Biochemist: The target is a CoA-binding protein from Bdellovibrio bacteriovorus.

Target sequence: MKEKVAILGASKNPERYSYLALKMLQEYGHTVFPVNPGLNEIEGVPVTASLSDLQGIDTVTLYMNPKNLEPHVDKIIKLKPRRVIFNPGTESREIETALQNAGIETLEACTLVMLRTNQFEK

Starting minibinder: DLEDFSEEEILRFKIEHPEMFEALMELYKLFLKRAKKNGGLDVDEVVEYFRRMLRYTMRRARR

Predicted complex (target, then binder):
């Protein structure tokens, strides 16, 4: 099933994993909502300033360290995605527990690997 | 906490899940090529990122 995917920590820098994630998610047919308060667009894809401006998101995939992630936790809970993916370098037991207590599935995985191995849509 | 996997477990994973292993290796080669293009300064970071990808993928493949 095609998903609506928010990328928290999106970047226009082609050397960042979040940039490759945007491109690969689109390649696999997903609708991507990059989030970064400092950007208006990435490669023609509109960028939103905050998760608070989104609704109906199936997956939030994380590309920022836990310190920078902390201010966004309440916004993720209000958004109520089906799941949140903690990519390498973003893991926090405290944040995962908070999301799980709010009824949100959490997953420690690499979004790029999940896409390449057909595990993202399962 | 991620599991440590032995060389035997990794070889078994490659044999039992060749498509997943191939996908991991393709991504690893891509990340290495990009790191080498930047003068090799990021190679250690790419190796560590790959180790995490491998661990996550092998954990998900276990039943």
């Amino acid at each position: 099933m095609k998903e609506k995917v928010a990328i928290l920590g999106a970047s226009k820098n082609p050397e960042r994993y979040s940039y490759l994630a945007l491109k690969m998610l689109q390649e696999y047919g997903h609708t991507v909502f990059p989030v970064n308060p400092g950007l208006n667009e990435i490669e023609g894809v509109p960028v939103t300033a905050s998760l608070s401006d989104l609704q109906g998101i199936d997956t939030v995939t994380l590309y920022m360290n836990p310190k920078n992630l902390e201010p966004h936790v309440d916004k993720i809970i209000k958004l109520k995605p089906r799941r949140v993916i903690f990519n390498p370098g973003t893991e926090s037991r405290e944040i995962e527990t908070a999301l799980q207590n709010a009824g949100i599935e959490t997953l420690e995985a690499c979004t790029l690997v999940m896409l390449r191995t057909n595990q993202f849509e399962k | 906490d991620l599991e440590d996997f032995s060389e035997e477990e990794i070889l078994r994973f490659k044999i039992e899940h060749p498509e997943m292993f191939e996908a991991l290796m393709e991504l690893y080669k891509l990340f290495l090529k990009r790191a080498k293009k930047n003068g090799g300064l990021d190679v250690d970071e790419v190796v560590e990122y790959f180790r995490r990808m491998l661990r996550y993928t092998m954990r998900r493949a276990r039943r």

All structures and binding outcomes here are computed, not measured.

For the first step, is predicted binding up, down or flat after F31Q/M53E in the binder?

Structural biologist: Down. In the starting design, our template, F31 rests against the target's Y17, L20 and L112, and M53 against its C110 and V113. The variant has no reliable pose. Polar groups probably suit these greasy surfaces poorly, though either change could be responsible.

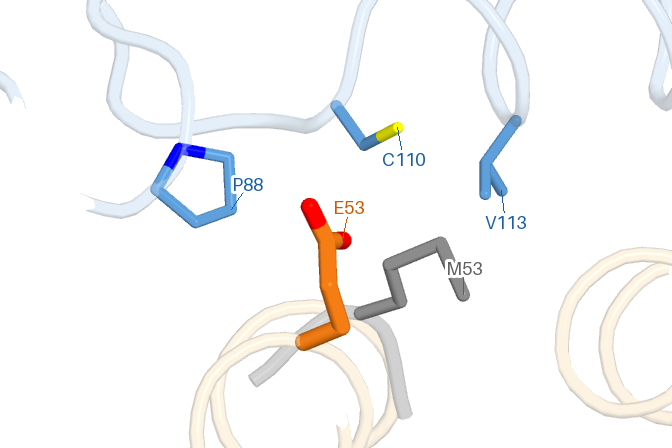
M53E near the target's P88, C110 and V113, with the old side chain gray, the new one orange and target residues blue. Each close-up shows one of several predicted models, with close polar atoms joined by dashes; the discussion ignores those that don't recur across predictions.

Biochemist: Is F31Y/R52I predicted to be deleterious?

Structural biologist: Yes, and its placement is again uncertain. Tyrosine keeps the ring at 31 but adds a hydroxyl that may be awkward to bury. R52 lies on the target's P88 and forms a salt bridge with its E91, which isoleucine cannot do. The two effects can't be separated.

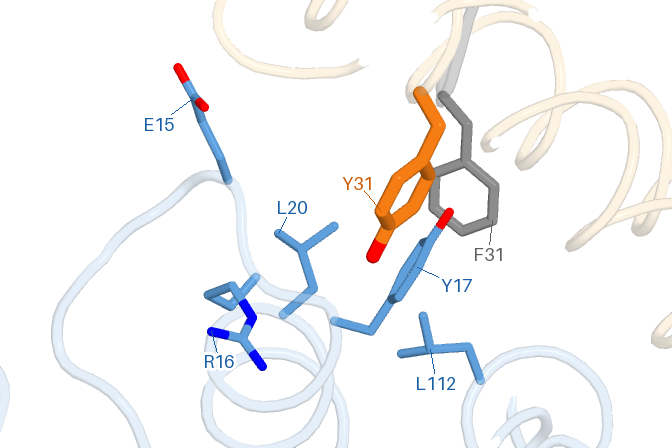
F31Y beside the target's E15, R16, Y17, L20 and L112.

Biochemist: Rank M20E against the template: which should bind more strongly?

Structural biologist: Neither; they look equivalent. The binder's M20 touches the target's T117 and Q119. Glutamate keeps the T117 contact and hydrogen-bonds to Q119, so this polar patch seems to accept either side chain. We keep M20.

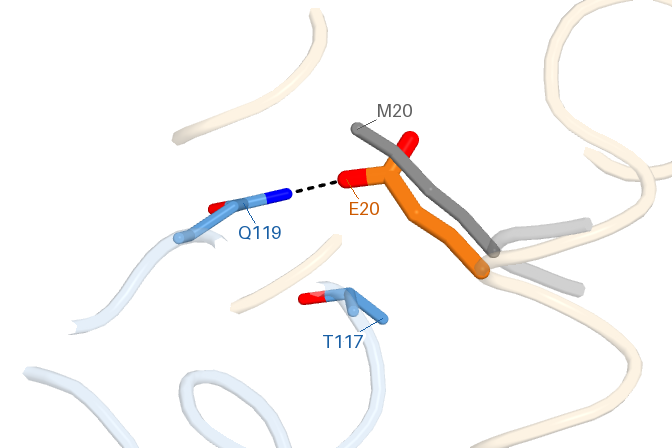
M20E with the target's T117 and Q119.

Biochemist: What is the computed verdict on R52I/Y56A: help, hindrance or neither?

Structural biologist: A hindrance. The binder's Y56 spreads over the target's P88, E91, E108 and A109 and hydrogen-bonds to E91. Alanine is too small to cover that surface, and isoleucine cannot replace the R52 salt bridge. No dependable pose emerges, so that explanation is an inference.

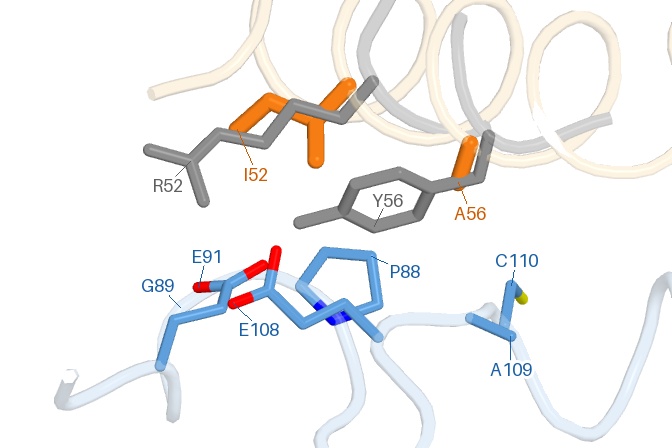
Y56A and R52I near the target's P88, E91, E108 and A109.

Biochemist: Does L27I/L41E weaken or strengthen the modelled association?

Structural biologist: It strengthens it, and becomes the template. I27 stays on the target's L112 and V113 but gives up leucine's contact with R116, while the binder's F31 trades the target's L112 for R16. Position 41, in a binder loop, has no lasting target contact before or after. The branched isoleucine may seat the helix better, but neither change is tested alone.

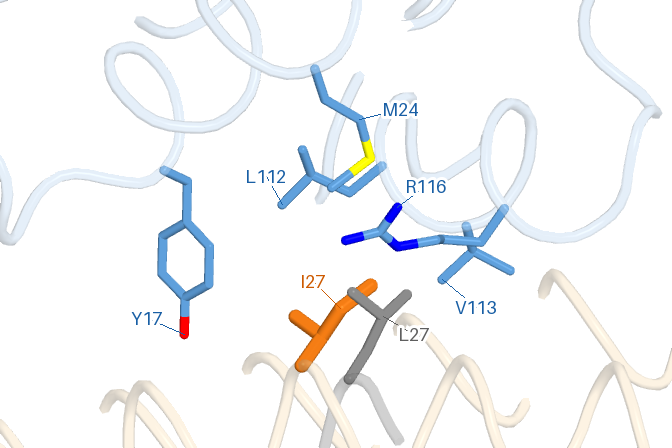
L27I among the target's Y17, M24, L112, V113 and R116.

Biochemist: Should I27L/Y49L bind more tightly or more loosely than the template?

Structural biologist: Much more loosely, with no trustworthy pose. In the template, I27 meets the target's L112 and V113, and Y49 spans its Y17 and P88. Leucine at 27 was workable in the starting design, so I suspect the loss of the ring at 49, since aromatic faces pack well against proline and tyrosine.

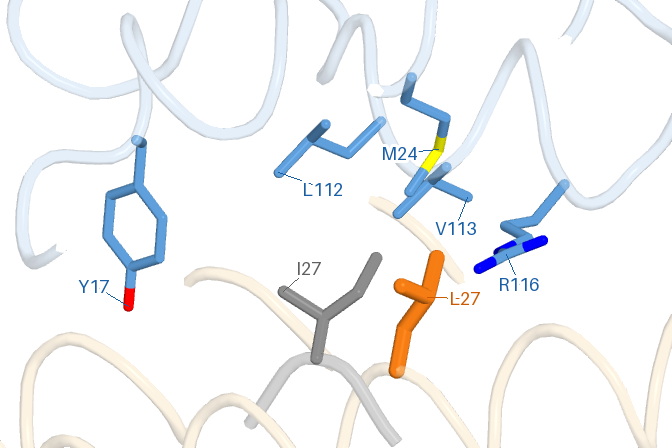
I27L with the target's Y17, L112, V113 and R116.

Biochemist: Up, down or flat for predicted binding after R34I/R60V?

Structural biologist: Flat, so the template stays. I34 still touches the target's E15 but loses arginine's hydrogen bond to the P14 backbone. R60 only grazes the target's L107, A109, M114 and Q119, whereas V60 settles against Q119. Neither arginine seems essential, unless a loss and a gain cancel.

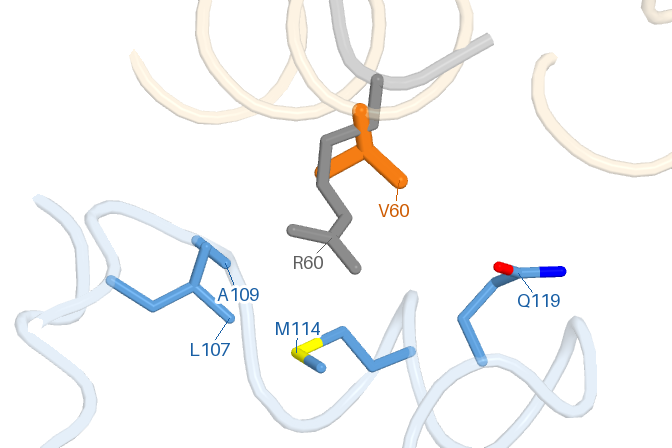
R60V near the target's L107, A109, M114 and Q119.

Biochemist: Do the predictions make F31D/Y56K deleterious?

Structural biologist: Yes, severely, and the binder can't be placed with confidence. F31 was lying against the target's R16, Y17 and L20, and Y56 across its P88, E91, E108 and A109. Both rings give way to charged groups, which are costly to bury even with opposite charges nearby.

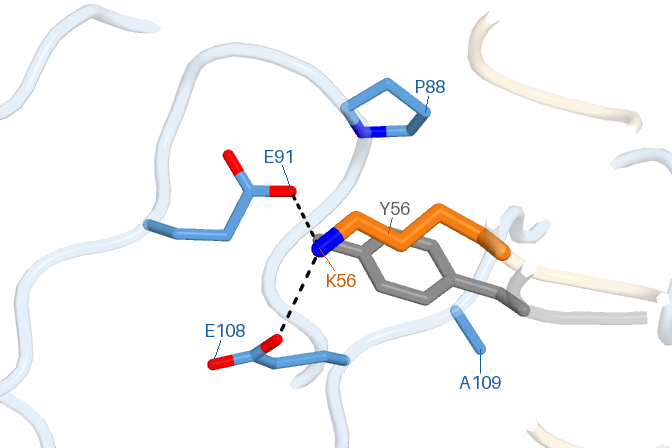
Y56K beside the target's P88, E91, E108 and A109.

Biochemist: Which ranks higher for expected binding, M20L/R60I or the template?

Structural biologist: The template. Leucine at binder position 20 keeps the target's T117 but loses Q119. I60 merely brushes the target's E108, A109 and Q119, so it is as loosely engaged as arginine was. These small differences don't clearly explain the decline.

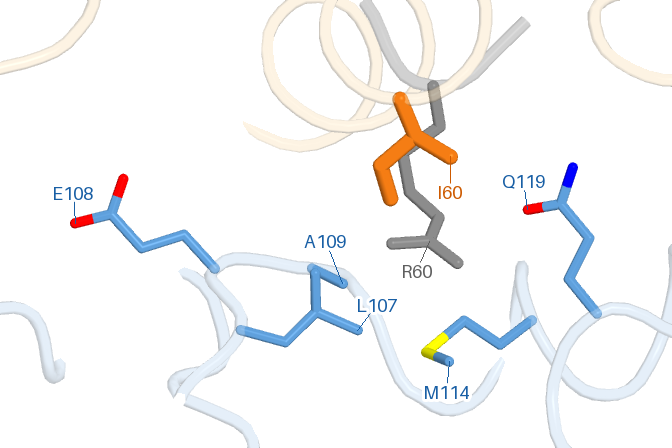
R60I near the target's L107, E108, A109, M114 and Q119.

Biochemist: Is R34Y a predicted help, a hindrance or neither?

Structural biologist: A big help, and it is carried forward. Y34 lies against the target's E15 without arginine's hydrogen bond to the P14 backbone, and the binder's F31 now reaches E15 too. A broad ring may cover this loop better than arginine or the isoleucine tried earlier, though the contacts hardly account for so large a gain.

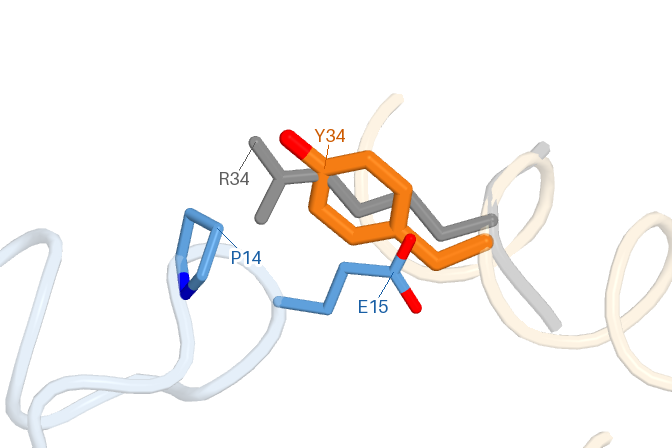
R34Y with the target's P14 and E15.

Biochemist: Does F31S/R60K strengthen or weaken the computed association?

Structural biologist: It weakens it greatly, and the binder shifts. F31 covered the target's E15, R16, Y17 and L20; serine reaches only Y17, with a hydrogen bond. K60, unlike the loosely placed arginine, forms a salt bridge and a backbone hydrogen bond with the target's E108. The binder's I27 and L30 pick up contacts, but its Y34 and N38 let go of E15, and its M20 leaves T117. The new bonds apparently can't make up for the missing ring and altered pose.

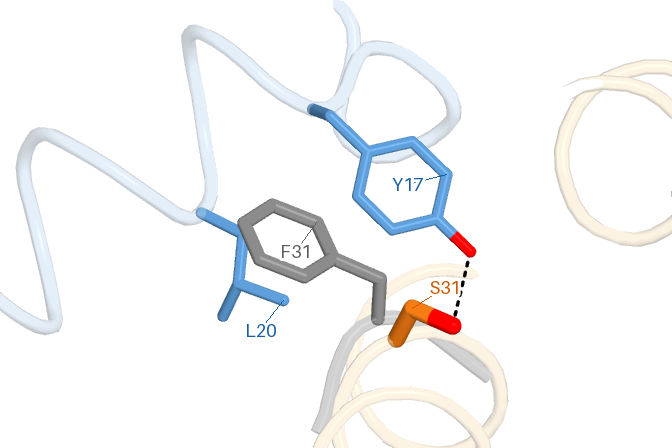
F31S near the target's Y17 and L20, with the old binder laid onto the new pose.

Biochemist: Is L24Y/R52L expected to bind more tightly or more loosely?

Structural biologist: Far more loosely, with no convincing pose. The binder's L24 sits on the target's V113, where tyrosine may be too bulky. Leucine at 52 also cannot pair with the target's E91 as arginine does. Either could matter.

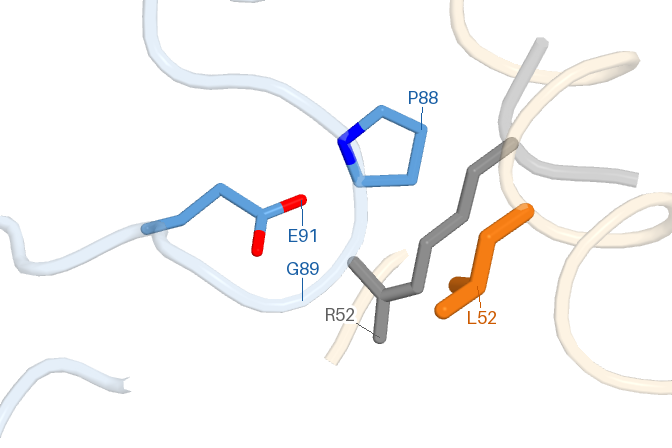
R52L beside the target's P88, G89 and E91.

Biochemist: After K37L/Y56R, is modelled binding up, down or flat?

Structural biologist: Sharply down, and the pose is unresolved. Leucine removes the salt bridge from K37 to the target's E15. Arginine at 56 might seem a match for the target's E91 and E108, but Y56 also covers P88 and A109, which may prefer an uncharged partner. As with lysine, a second change clouds the blame.

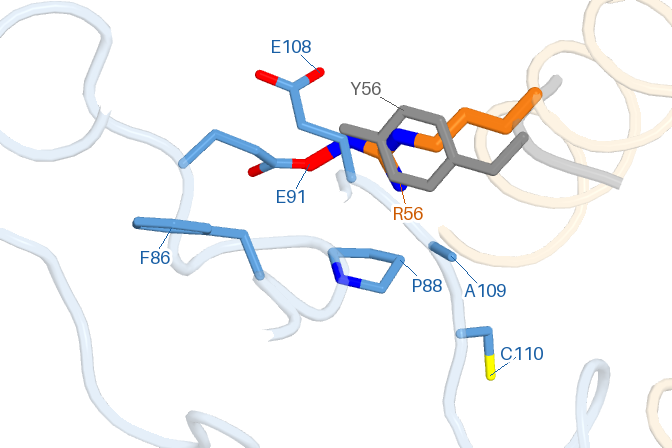
Y56R among the target's F86, P88, E91, E108, A109 and C110.

Biochemist: Is L24V/Y56M likely to be deleterious?

Structural biologist: No, it is predicted to be advantageous and becomes the template. The smaller V24 still touches the target's V113. M56 loses tyrosine's hydrogen bond to E91 but retains its packing and adds the target's N87, while the binder's R60 settles on A109. This suggests 56 needs a sizeable uncharged side chain more than a hydroxyl, although the credit belongs to the pair.

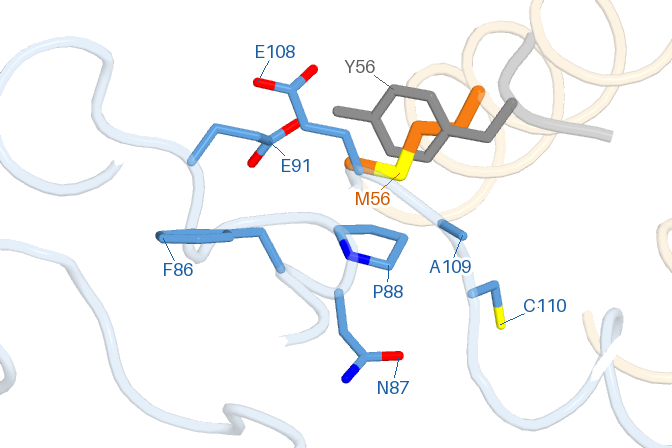
Y56M with the target's N87, P88, E91, E108 and A109.

Biochemist: How does M20L/R52T rank against the template in predicted binding?

Structural biologist: They look equivalent, so we keep the template. The binder's L20 again holds the target's T117 without Q119. T52 stays on the target's P88 but has no salt bridge to E91, and the binder's M56 slips off N87. Those losses seem to cost little.

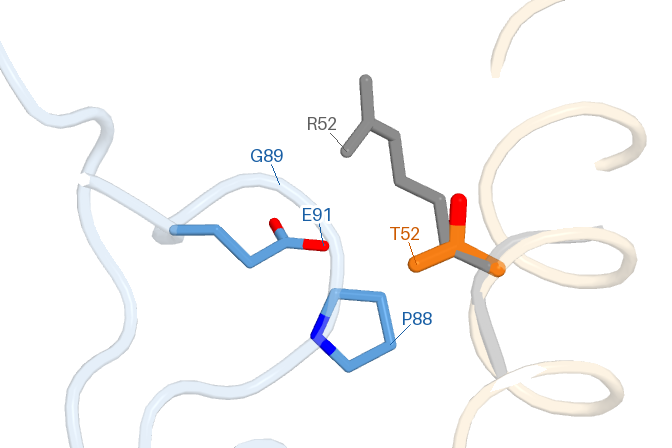
R52T, from the paired change, near the target's P88, G89 and E91.

Biochemist: And the computed verdict on R52T alone: help, hindrance or neither?

Structural biologist: Neither, and R52 stays. Threonine again keeps the target's P88 and gives up E91, while a salt bridge appears between the binder's D1 and the target's R93. The bridge from 52 looks dispensable here. The earlier declines with isoleucine or leucine may therefore reflect the accompanying changes, or a poor fit of those greasier side chains.

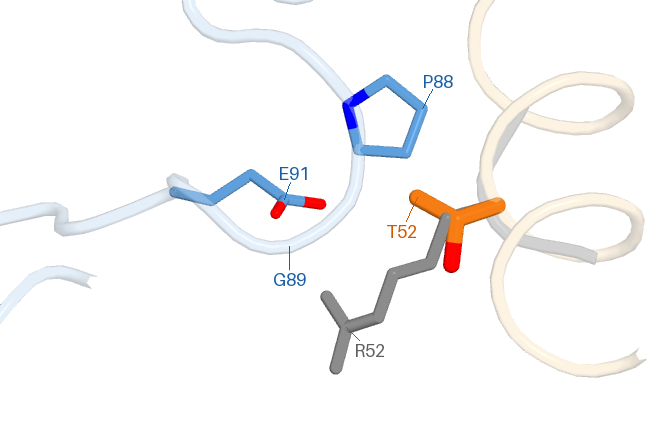
R52T alone, with the target's P88, G89 and E91.

Biochemist: Does Y49R weaken or strengthen the predicted association?

Structural biologist: It weakens it. Arginine keeps the target's Y17 but loses P88, and a new contact between the binder's R52 and the target's G89 doesn't compensate. This single change supports the idea that a ring at 49 is useful for spanning Y17 and P88.

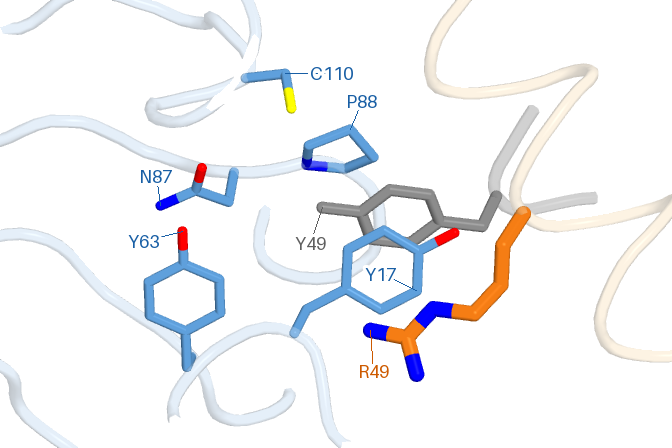
Y49R among the target's Y17, Y63, N87, P88 and C110.

Biochemist: Which design comes out best overall?

Structural biologist: The one carrying L24V/L27I/R34Y/L41E/Y56M. Its interface is modelled with confidence, and it is predicted to bind far better than the start.

Final sequence: DLEDFSEEEILRFKIEHPEMFEAVMEIYKLFLKYAKKNGGEDVDEVVEYFRRMLRMTMRRARR

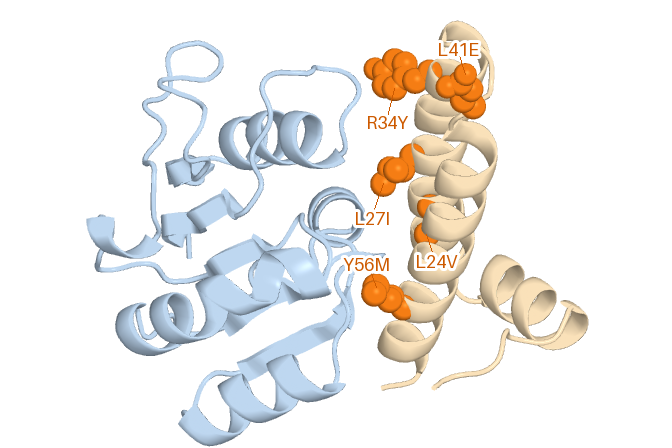
The whole final complex, with the target pale blue, the binder pale orange and side chains that differ from the start as orange spheres.

Biochemist: So what does this target want from a binder?

Structural biologist: The predictions favor broad, mostly nonpolar packing from the binder's second and third helices. Rings suit three positions: F31 against the target's E15 to Y17 and L20, Y34 on E15, and Y49 across Y17 and P88. Aliphatic V24, I27 and M53 gather around the target's V113, and a large uncharged residue at 56, methionine in the best design, covers P88 and A109.

Around that core, the binder's E26 pairs with the target's R116, K37 and N38 with E15, and R59 with E108, though none was tested alone. Binder positions 20, 52 and 60 tolerate some substitutions.

The predictions argue against arginine at 49. Less directly, since these changes came in pairs, they disfavor polar replacements at 31 or 53, leucine at 49, alanine or a positive charge at 56, and extra bulk at 24.